# A minibinder against a bacterial phytanoyl-CoA dioxygenase

Target, bacterial phytanoyl-CoA dioxygenase: MPAADHRLTTLEMAQFVTDGYLRFDALIPYDLNRRLRKELTQLARRKAGMESTFEAALPQTGTPLSECYPDGNAIREFLDLPSVAGIIKSLVGTDPVFDHDWVHYLRGNTQHEQHLHVDAVIDTIDPTFDIQLFYFPHDVEPGAGGTRFVPGSHLRHVRAEGVGRYQHIVGDQRFEGPAGTLMAFHHGLWHAGQKNHSDRDRIMYKLRLNPREPQVRLWNTDDFDEVHNDYRDHTFAHPRRDSVAEVLRRTQSWHGEDGRYEQMQHARLWRYLTGDDNYDVDYYLTRLEARAEMLSADNA

Starting binder: NRRRRRIMIYRLDLLIQEARRLPRLARQLERSLERDAENGDPGFISYESDSLMDQIQNVTSDMRKILEKMERVAR

In silico complex, binder last:
């Protein structure tokens, strides 16, 4: 058998554009996850005398990821897993730039919660994006301080300091899941820490990565022609549910009357990712809407 | 030219947005660290303090990237 391609599929990329994140359960081998849990716990406790590979000689912002974390370090092994490397390559390239990492430690019975926020300012003329990887080395039960996040918020133009005014968003998500879950967030996705009502501590490893190359067709495009072809018999049937067009047309309920704008932003990001200068966001959407209206009128 | 000047002004506004976040985050971190010390364990760093440190790193990283983009426009 030829070596498996562990990069994301075209539909996974479309889902990332639409939702602003992807989630992967049970991606990490059991033994490595145990080592990661131990190492991350030590780093998180940062008390006097605690020893760790994150000492002052650790990588600085701007270092290629391949040069970060010494050989034998469990985090290095995690990053080198074909599945994890495939996710990273698909979104930000083969050897992205290390921005920073952090190990967040949330004690049991913590009543503190963050306001919603975004980590990065949105540059509306530069389509490039960072990702943030969030890894949970242990089970996180409901109410145990999993990350709160707002699917679809990553392309919303709100000044960073204004995001905190949005505290009750319909459709927000609160992470819960098994040990070894990895999430990849677009840098613009709104999120917050939650209260931890459980008696157990919650640990999360965060890594932010910058692309070093244009993020054009970096994923596994073997499925592209099958799922991206818009010549489907749309004149006689609805679009396939598992097509790029169907995924990019999905909107979040909290956008309300801005659904068309949301779809336009999905298509613009898709233009960047595919490198298709002829991907006509307005023509594509307008053509589909006008045709649907004509068919409805004829049937009335 | 006008287009390059408009991009430069826009990027400067982004830089100002990030810069304005830094004093607020720093004061929040100071207060959080004071609360951490009051809770008895001098080596303890709370989730709030850790998160604020992370946010400050995001701000400084974003400012660096904005400056790099401005340098590219100036060329």
């Amino acid at each position: 058998m030829p070596a498996a391609d562990h990069r994301l599929t075209t539909l996974e990329m479309a889902q990332f554009v639409t939702d602003g994140y992807l989630r992967f359960d049970a991606l990490i081998p059991y033994d490595l996850n145990r080592r990661l849990r131990k190492e991350l716990t030590q780093l998180a406790r940062r008390k006097a005398g605690m020893e760790s590979t994150f000492e002052a000689a650790l990588p600085q912002t701007g270092t290629p990821l391949s040069e970060c974390y010494p050989d034998g370090n469990a985090i290095r092994e995690f990053l080198d897993l074909p599945s994890v490397a495939g996710i990273i390559k698909s979104l930000v390239g083969t050897d992205p730039v290390f921005d920073h990492d952090w190990v967040h430690y949330l004690r049991g019975n913590t009543q503190h919660e963050q306001h919603l926020h975004v980590d990065a300012v949105i540059d509306t003329i530069d389509p490039t994006f960072d990702i943030q990887l969030f890894y949970f080395p242990h089970d996180v039960e409901p109410g145990a301080g999993g990350t709160r996040f707002v699917p679809g918020s990553h392309l919303r133009h709100v000044r960073a300091e204004g995001v905190g005014r949005y505290q009750h968003i319909v459709g927000d998500q609160r992470f819960e899941g098994p040990a070894g879950t990895l999430m990849a967030f677009h840098h613009g996705l709104w999120h917050a820490g939650q209260k931890n009502h459980s008696d157990r501590d919650r640990i999360m490893y965060k890594l932010r990565l910058n692309p070093r190359e244009p993020q054009v067709r970096l994923w596994n495009t073997d499925d592209f022609d099958e799922v991206h072809n818009d010549y489907r018999d749309h004149t006689f049937a609805h679009p396939r549910r598992d097509s790029v067009a169907e995924v990019l047309r999905r909107t979040q309920s909290w956008h309300g009357e801005d659904g068309r704008y949301e779809q336009m932003q999905h298509a613009r990001l898709w233009r960047y990712l595919t490198g298709d200068d002829n991907y006509d966001v307005d023509y594509y959407l307008t053509r589909l809407e006008a045709r649907a209206e004509m068919l409805s009128a004829d049937n009335a | 030219n006008r287009r390059r000047r408009r991009i430069m002004i826009y990027r400067l506004d982004l830089l100002i947005q990030e810069a304005r976040r830094l004093p607020r985050l720093a004061r929040q971190l100071e207060r959080s660290l004071e609360r951490d010390a009051e809770n008895g364990d001098p080596g303890f760093i709370s989730y709030e303090s850790d998160s604020l440190m992370d946010q400050i790193q995001n701000v400084t990283s974003d400012m660096r990237k904005i400056l790099e983009k401005m340098e590219r426009v100036a060329r």

All structures and binding effects here are a computer model's best guesses, not measurements.

## Around the target's V121 and D123

The first variant changes the binder's R to Y at position 11, L to I at 14 and D to N at 62. On the target, R11 pairs with D123, L14 rests on V121 and D123, and D62 pairs with R208 while contacting A120 and V121. With these changes applied, predicted binding is enhanced, and this becomes the working design. Y11 lies against D123 and hydrogen-bonds to it, I14 keeps V121, and N62 bonds to R208 and the D119 backbone. Neutral side chains may suit this partly greasy loop, though no single change can take the credit.

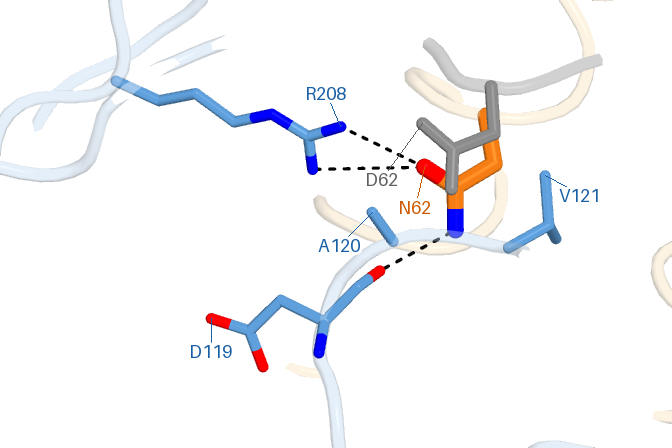
D to N at position 62 beside the target's D119, A120, V121 and R208, with the old side chain gray, the new one orange and target residues blue. These views use one predicted model apiece and draw its polar contacts as dashes; a bond that most other predictions lack is treated as absent in the text.

Next come I to W at position 45, Y to M at 47 and S to R at 61, which respectively contact the target's A48, L106 and D99. Due to these changes, the modelled interaction is undermined. All keep their partners, and R61 forms a salt bridge, but the binder's N58 loses the target's H100 and its N62 loses V121. The added bulk may unseat the second helix.

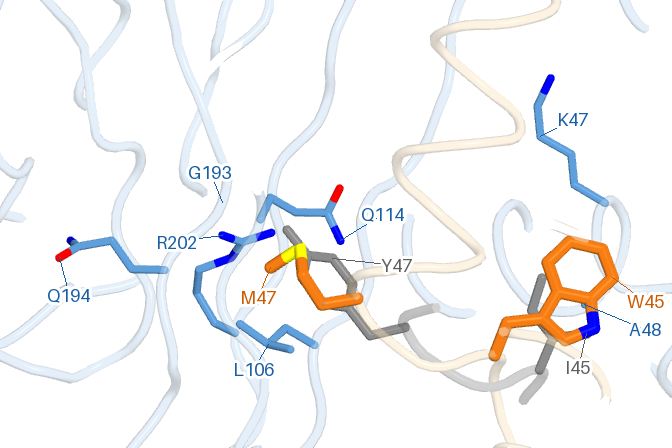
Y to M at position 47 and I to W at 45, near the target's A48, L106, Q114 and G193.

Another variant takes I to T at position 7, Y to S at 11 and D to I at 50. I7 leans on the target's I125, Y11 holds D123, and D50 hydrogen-bonds to W102 and H104. Predicted engagement wanes sharply. The binder cannot be placed reliably, so its new contacts are unknown; weakening both helices' footholds at once may be too much.

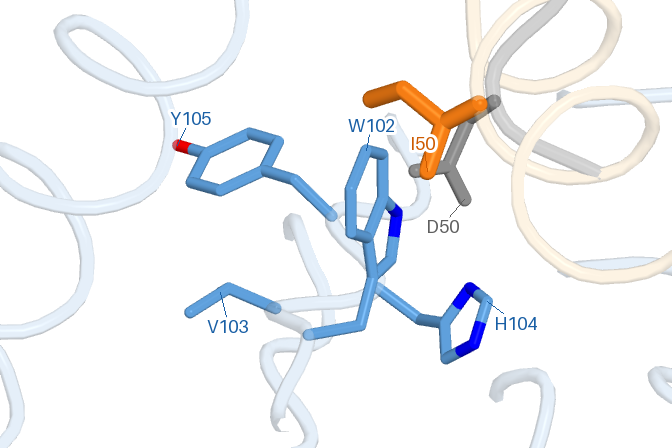
D to I at position 50, overlaid on the earlier pose, beside the target's W102 and H104.

Now Y returns to R at position 11, with Y to I at 47 and K to Q at 65. The old residues meet the target's D123, L106 and D130, respectively. With these changes, binding is presumably reduced. R11 regains its salt bridge and I47 keeps L106, while Q65 trades a salt bridge for a hydrogen bond. Losing that charge pair or either ring could explain the drop.

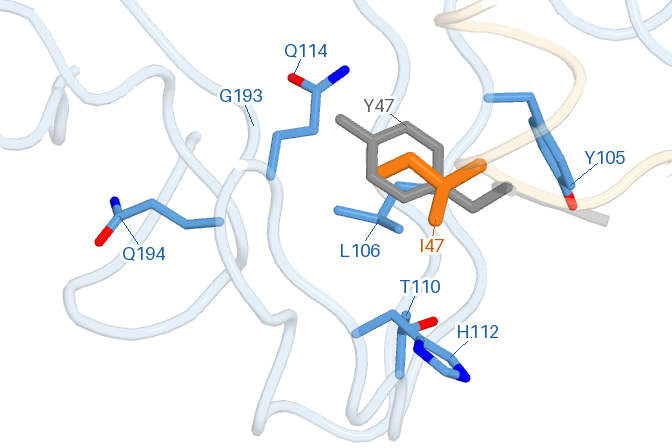
Y to I at position 47, near the target's L106, H112 and Q114.

The following variant has Y to N at position 11, D to S at 13 and E to G at 18. Y11 holds the target's D123, E18 lies against V121, and D13 has no lasting partner. Due to these changes, the computed interaction is badly undermined. None of the new residues holds on to the target, and the binder's I7 loses I125. Short side chains probably cannot reach this loop, and glycine may also loosen the helix.

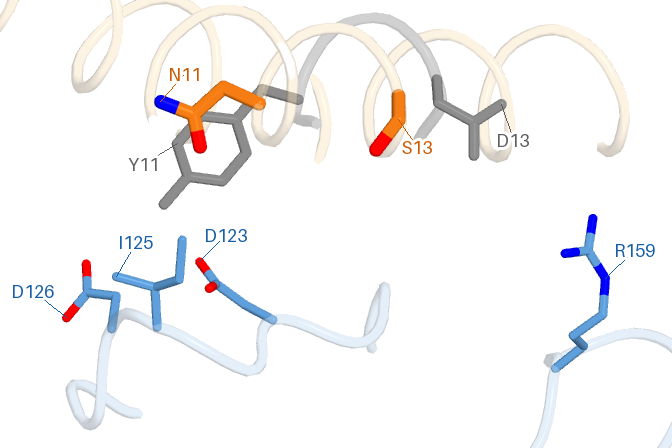
Y to N at position 11 and D to S at 13, near the target's D123, I125 and R159.

## The target's strands and flanking loops

On the second helix, we change D to W at position 50, D to N at 54 and R to Y at 64. D50 bonds to the target's W102 and H104, D54 to H104 and K206, and R64 to D99 and N210. Modelled engagement falls steeply. W50 rests against K47, A48 and W102 without the old hydrogen bonds, N54 reaches K206 without a charge pair, and Y64 has no partner. This polar surface plausibly prefers the small acids.

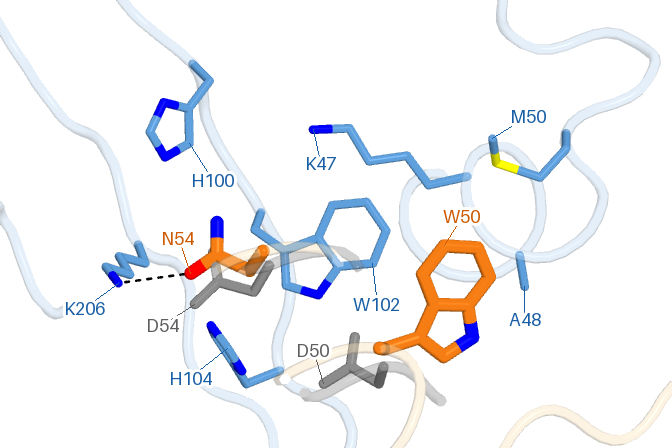
D to N at position 54 and D to W at 50, near the target's W102, H104 and K206.

Next are I to V at position 14, Q to M at 17 and D to P at 41. I14 touches the target's V121, Q17 hydrogen-bonds to R159, and D41 pairs with R107. With these applied, expected binding is reduced. V14 keeps V121, M17 merely rests against R159, and P41 loses its partner. The lost polar bonds or the smaller valine may be responsible.

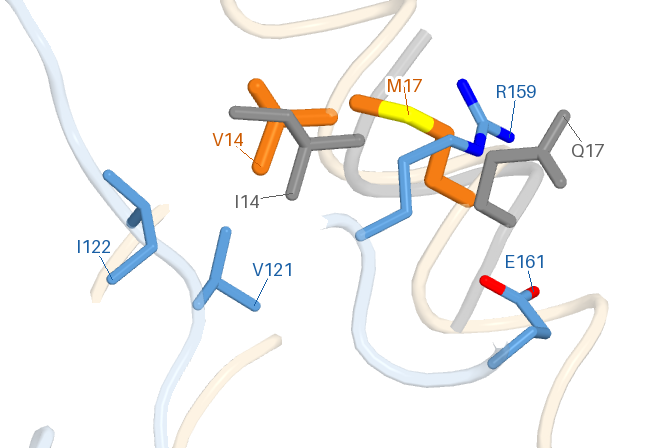
I to V at position 14 and Q to M at 17, beside the target's V121 and R159.

Then come R to K at position 6, I to L at 14 and R to H at 21. R6 grazes the target's A300, I14 sits on V121, and R21 brushes A160 and E161. The predicted interaction is essentially undisturbed, and the working design stays. L14 still meets V121, K6 remains marginal, and H21 has no partner. Leucine and isoleucine appear interchangeable here, suggesting that position 14 contributed little to the first gain.

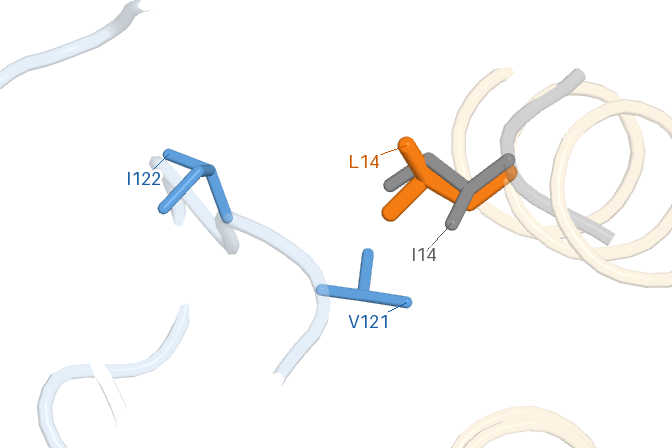
I to L at position 14, beside the target's V121 and I122.

This variant makes R to K at position 35, D to H at 54 and N back to D at 62. R35 has no partner, D54 holds the target's H104 and K206, and N62 bonds to D119 and R208. Computed engagement wanes. H54 bonds to H100 and H104 but gives up the K206 salt bridge; D62 pairs with R208 but loses D119 and V121. Both replacements of D54 remove its charge and accompany a decline, although neither is tested alone.

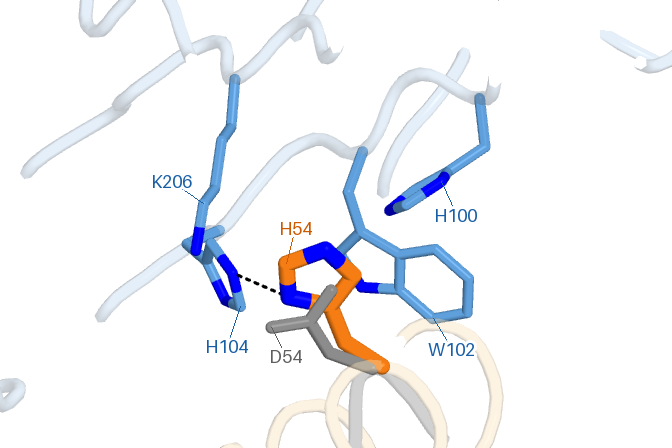
D to H at position 54, among the target's H100, W102, H104 and K206.

We then try R to Q at position 2, F to Y at 44 and M to L at 53. R2 is free, F44 lies against the target's R45 and Y105, and M53 against W102. With these changes, binding is presumably maintained, and the working design stands. Y44 only skims R107, while L53 keeps W102. The old loop contacts seem dispensable, and leucine appears to cover the tryptophan adequately.

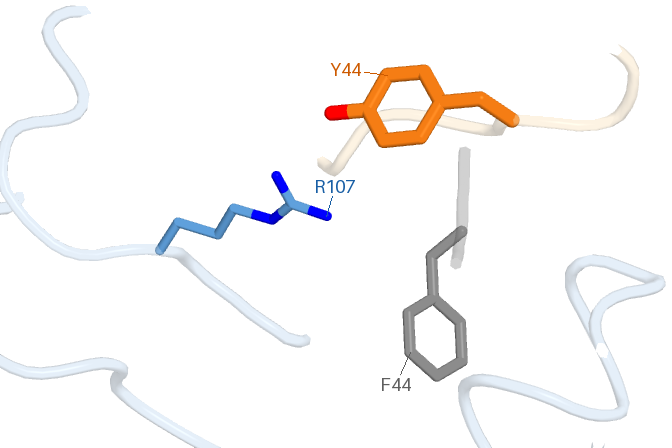
F to Y at position 44 near the target's R107, with the old binder overlaid on the new pose.

Next, A goes to I at position 37, P to D at 42 and Q to M at 57. A37 has no partner, P42 grazes the target's M50, and Q57 rests on H100. The modelled interaction is undisturbed, so nothing is carried forward. D42 takes over the R107 salt bridge from the binder's D41, and M57 spans H100 and W102. These look like even trades.

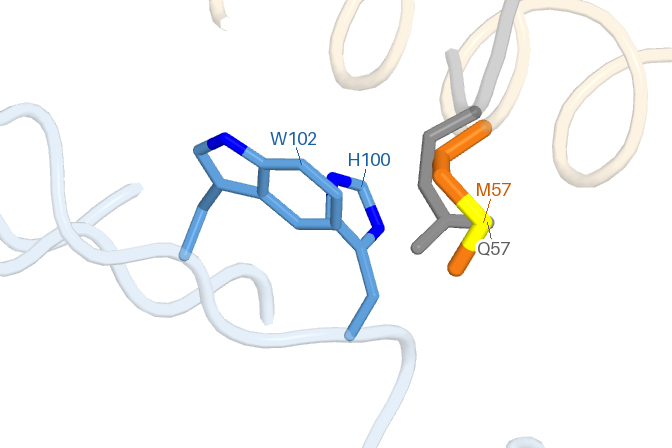
Q to M at position 57, beside the target's H100 and W102.

Another variant carries R to W at position 2, M to S at 53 and N to Q at 58. R2 is free, M53 covers the target's W102, and N58 bonds to H100 and D119. Predicted engagement weakens. Q58 bonds to H100, Q132 and R208, and S53 still touches W102. The contacts do not clearly explain the loss, though serine offers the ring little hydrophobic surface.

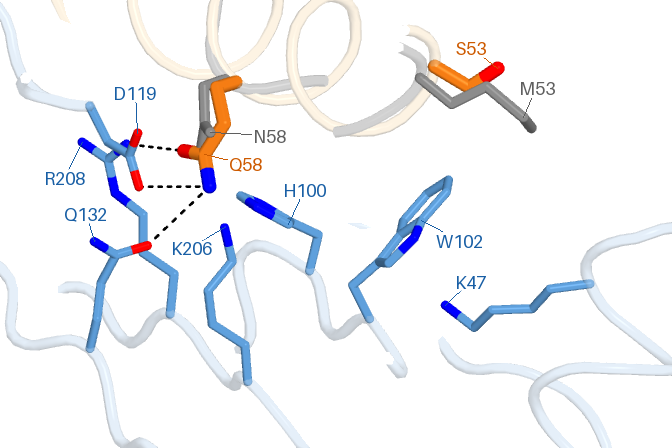
N to Q at position 58 and M to S at 53, near the target's H100, W102, D119 and R208.

## The rim, from the target's R159 to H117

Here the changes are Q to F at position 17, E to L at 48 and Q to S at 57. Q17 bonds to the target's R159, E48 touches H112, and Q57 touches H100. With these applied, expected binding is greatly reduced. F17 lies on R159 and A160, L48 loses H112, and S57 keeps H100. Like methionine, phenylalanine cannot accept glutamine's hydrogen bond at 17, which may contribute alongside the other losses.

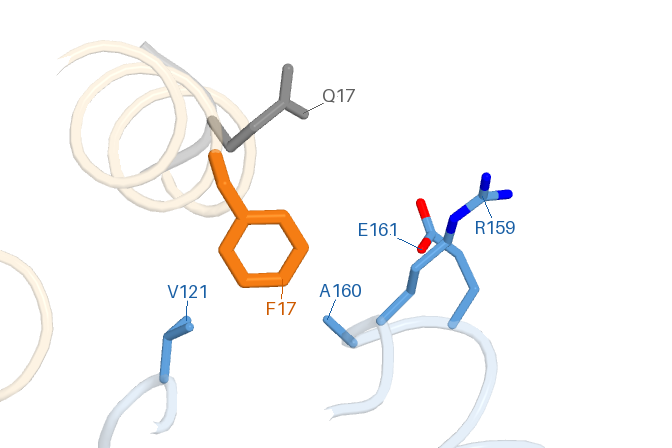
Q to F at position 17, near the target's V121, R159 and A160.

Now we take Y to R at position 10, Y to Q at 47 and R to Q at 64. Y10 holds the target's T124 and I125, Y47 touches L106, and R64 reaches T61, D99 and N210. The computed interaction is about the same, and the working design stays. R10 keeps T124 and I125, Q47 keeps L106, and Q64 lets go. Neither the ring at 47 nor arginine at 64 seems essential, which points to other changes in the earlier declines.

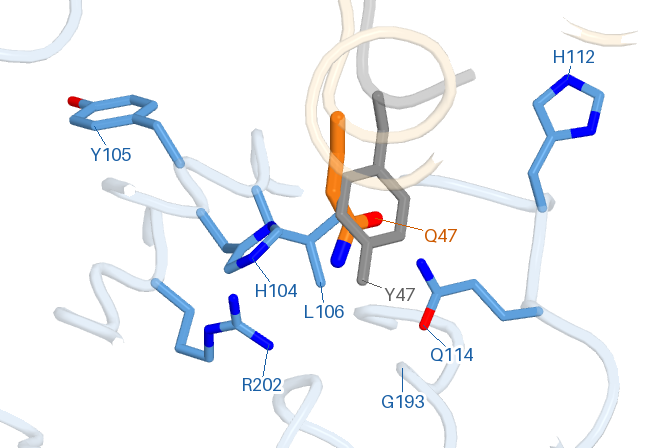
Y to Q at position 47, near the target's H104, L106 and H112.

The next variant has P to A at position 23, M to L at 53 and Q to R at 55. Only M53 has a lasting partner, the target's W102. Predicted engagement intensifies, and this becomes the working design. L53 keeps W102, R55 lies against H117, and the binder's R21 now bonds to the backbone of V118 and A120. Since L53 appeared earlier without a gain, the likelier causes are arginine's reach or a more regular first helix without proline.

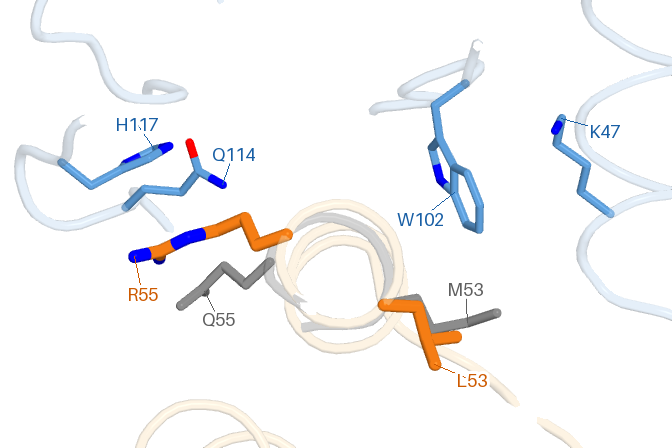
M to L at position 53 and Q to R at 55, beside the target's W102 and H117.

## What the target wants

That last variant is the best overall, with a confidently modelled interface and predicted binding far better than at the start.

Final binder: NRRRRRIMIYYLDILIQEARRLARLARQLERSLERDAENGDPGFISYESDSLLDRIQNVTSNMRKILEKMERVAR

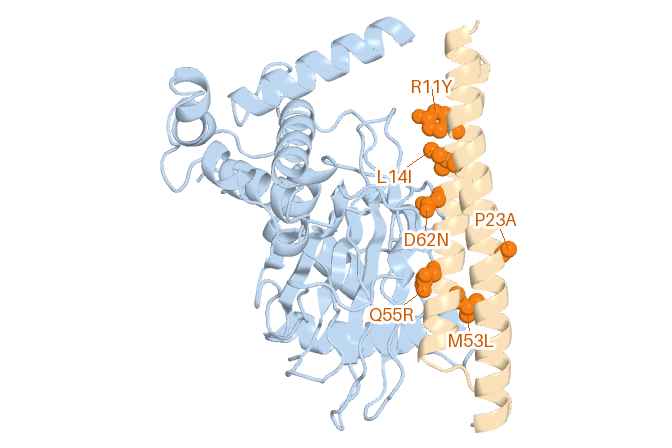
The final complex, target pale blue and binder pale orange, with side chains that differ from the start as orange spheres.

The predictions favor a first helix that covers the target's loop from V121 to I125, using I7, a long hydrogen-bonding residue at 10, tyrosine at 11 and isoleucine or leucine at 14. Glutamine at 17 and glutamate at 18 are worth keeping.

On the second helix, they favor aspartates at 50 and 54 facing the target's W102, H104 and K206, with leucine or methionine at 53 against W102. Asparagines at 58 and 62 suit D119 and R208, arginine at 55 reaches H117, and lysines at 65 and 69 meet D130, D123 and D126. Positions 44, 47 and 64 look more forgiving.

Because changes always come in groups, these preferences remain inferences. The predictions argue against shrinking positions 11, 18, 53 or 57, removing the charge at 54, and putting greasy side chains at 17, 48 or 50.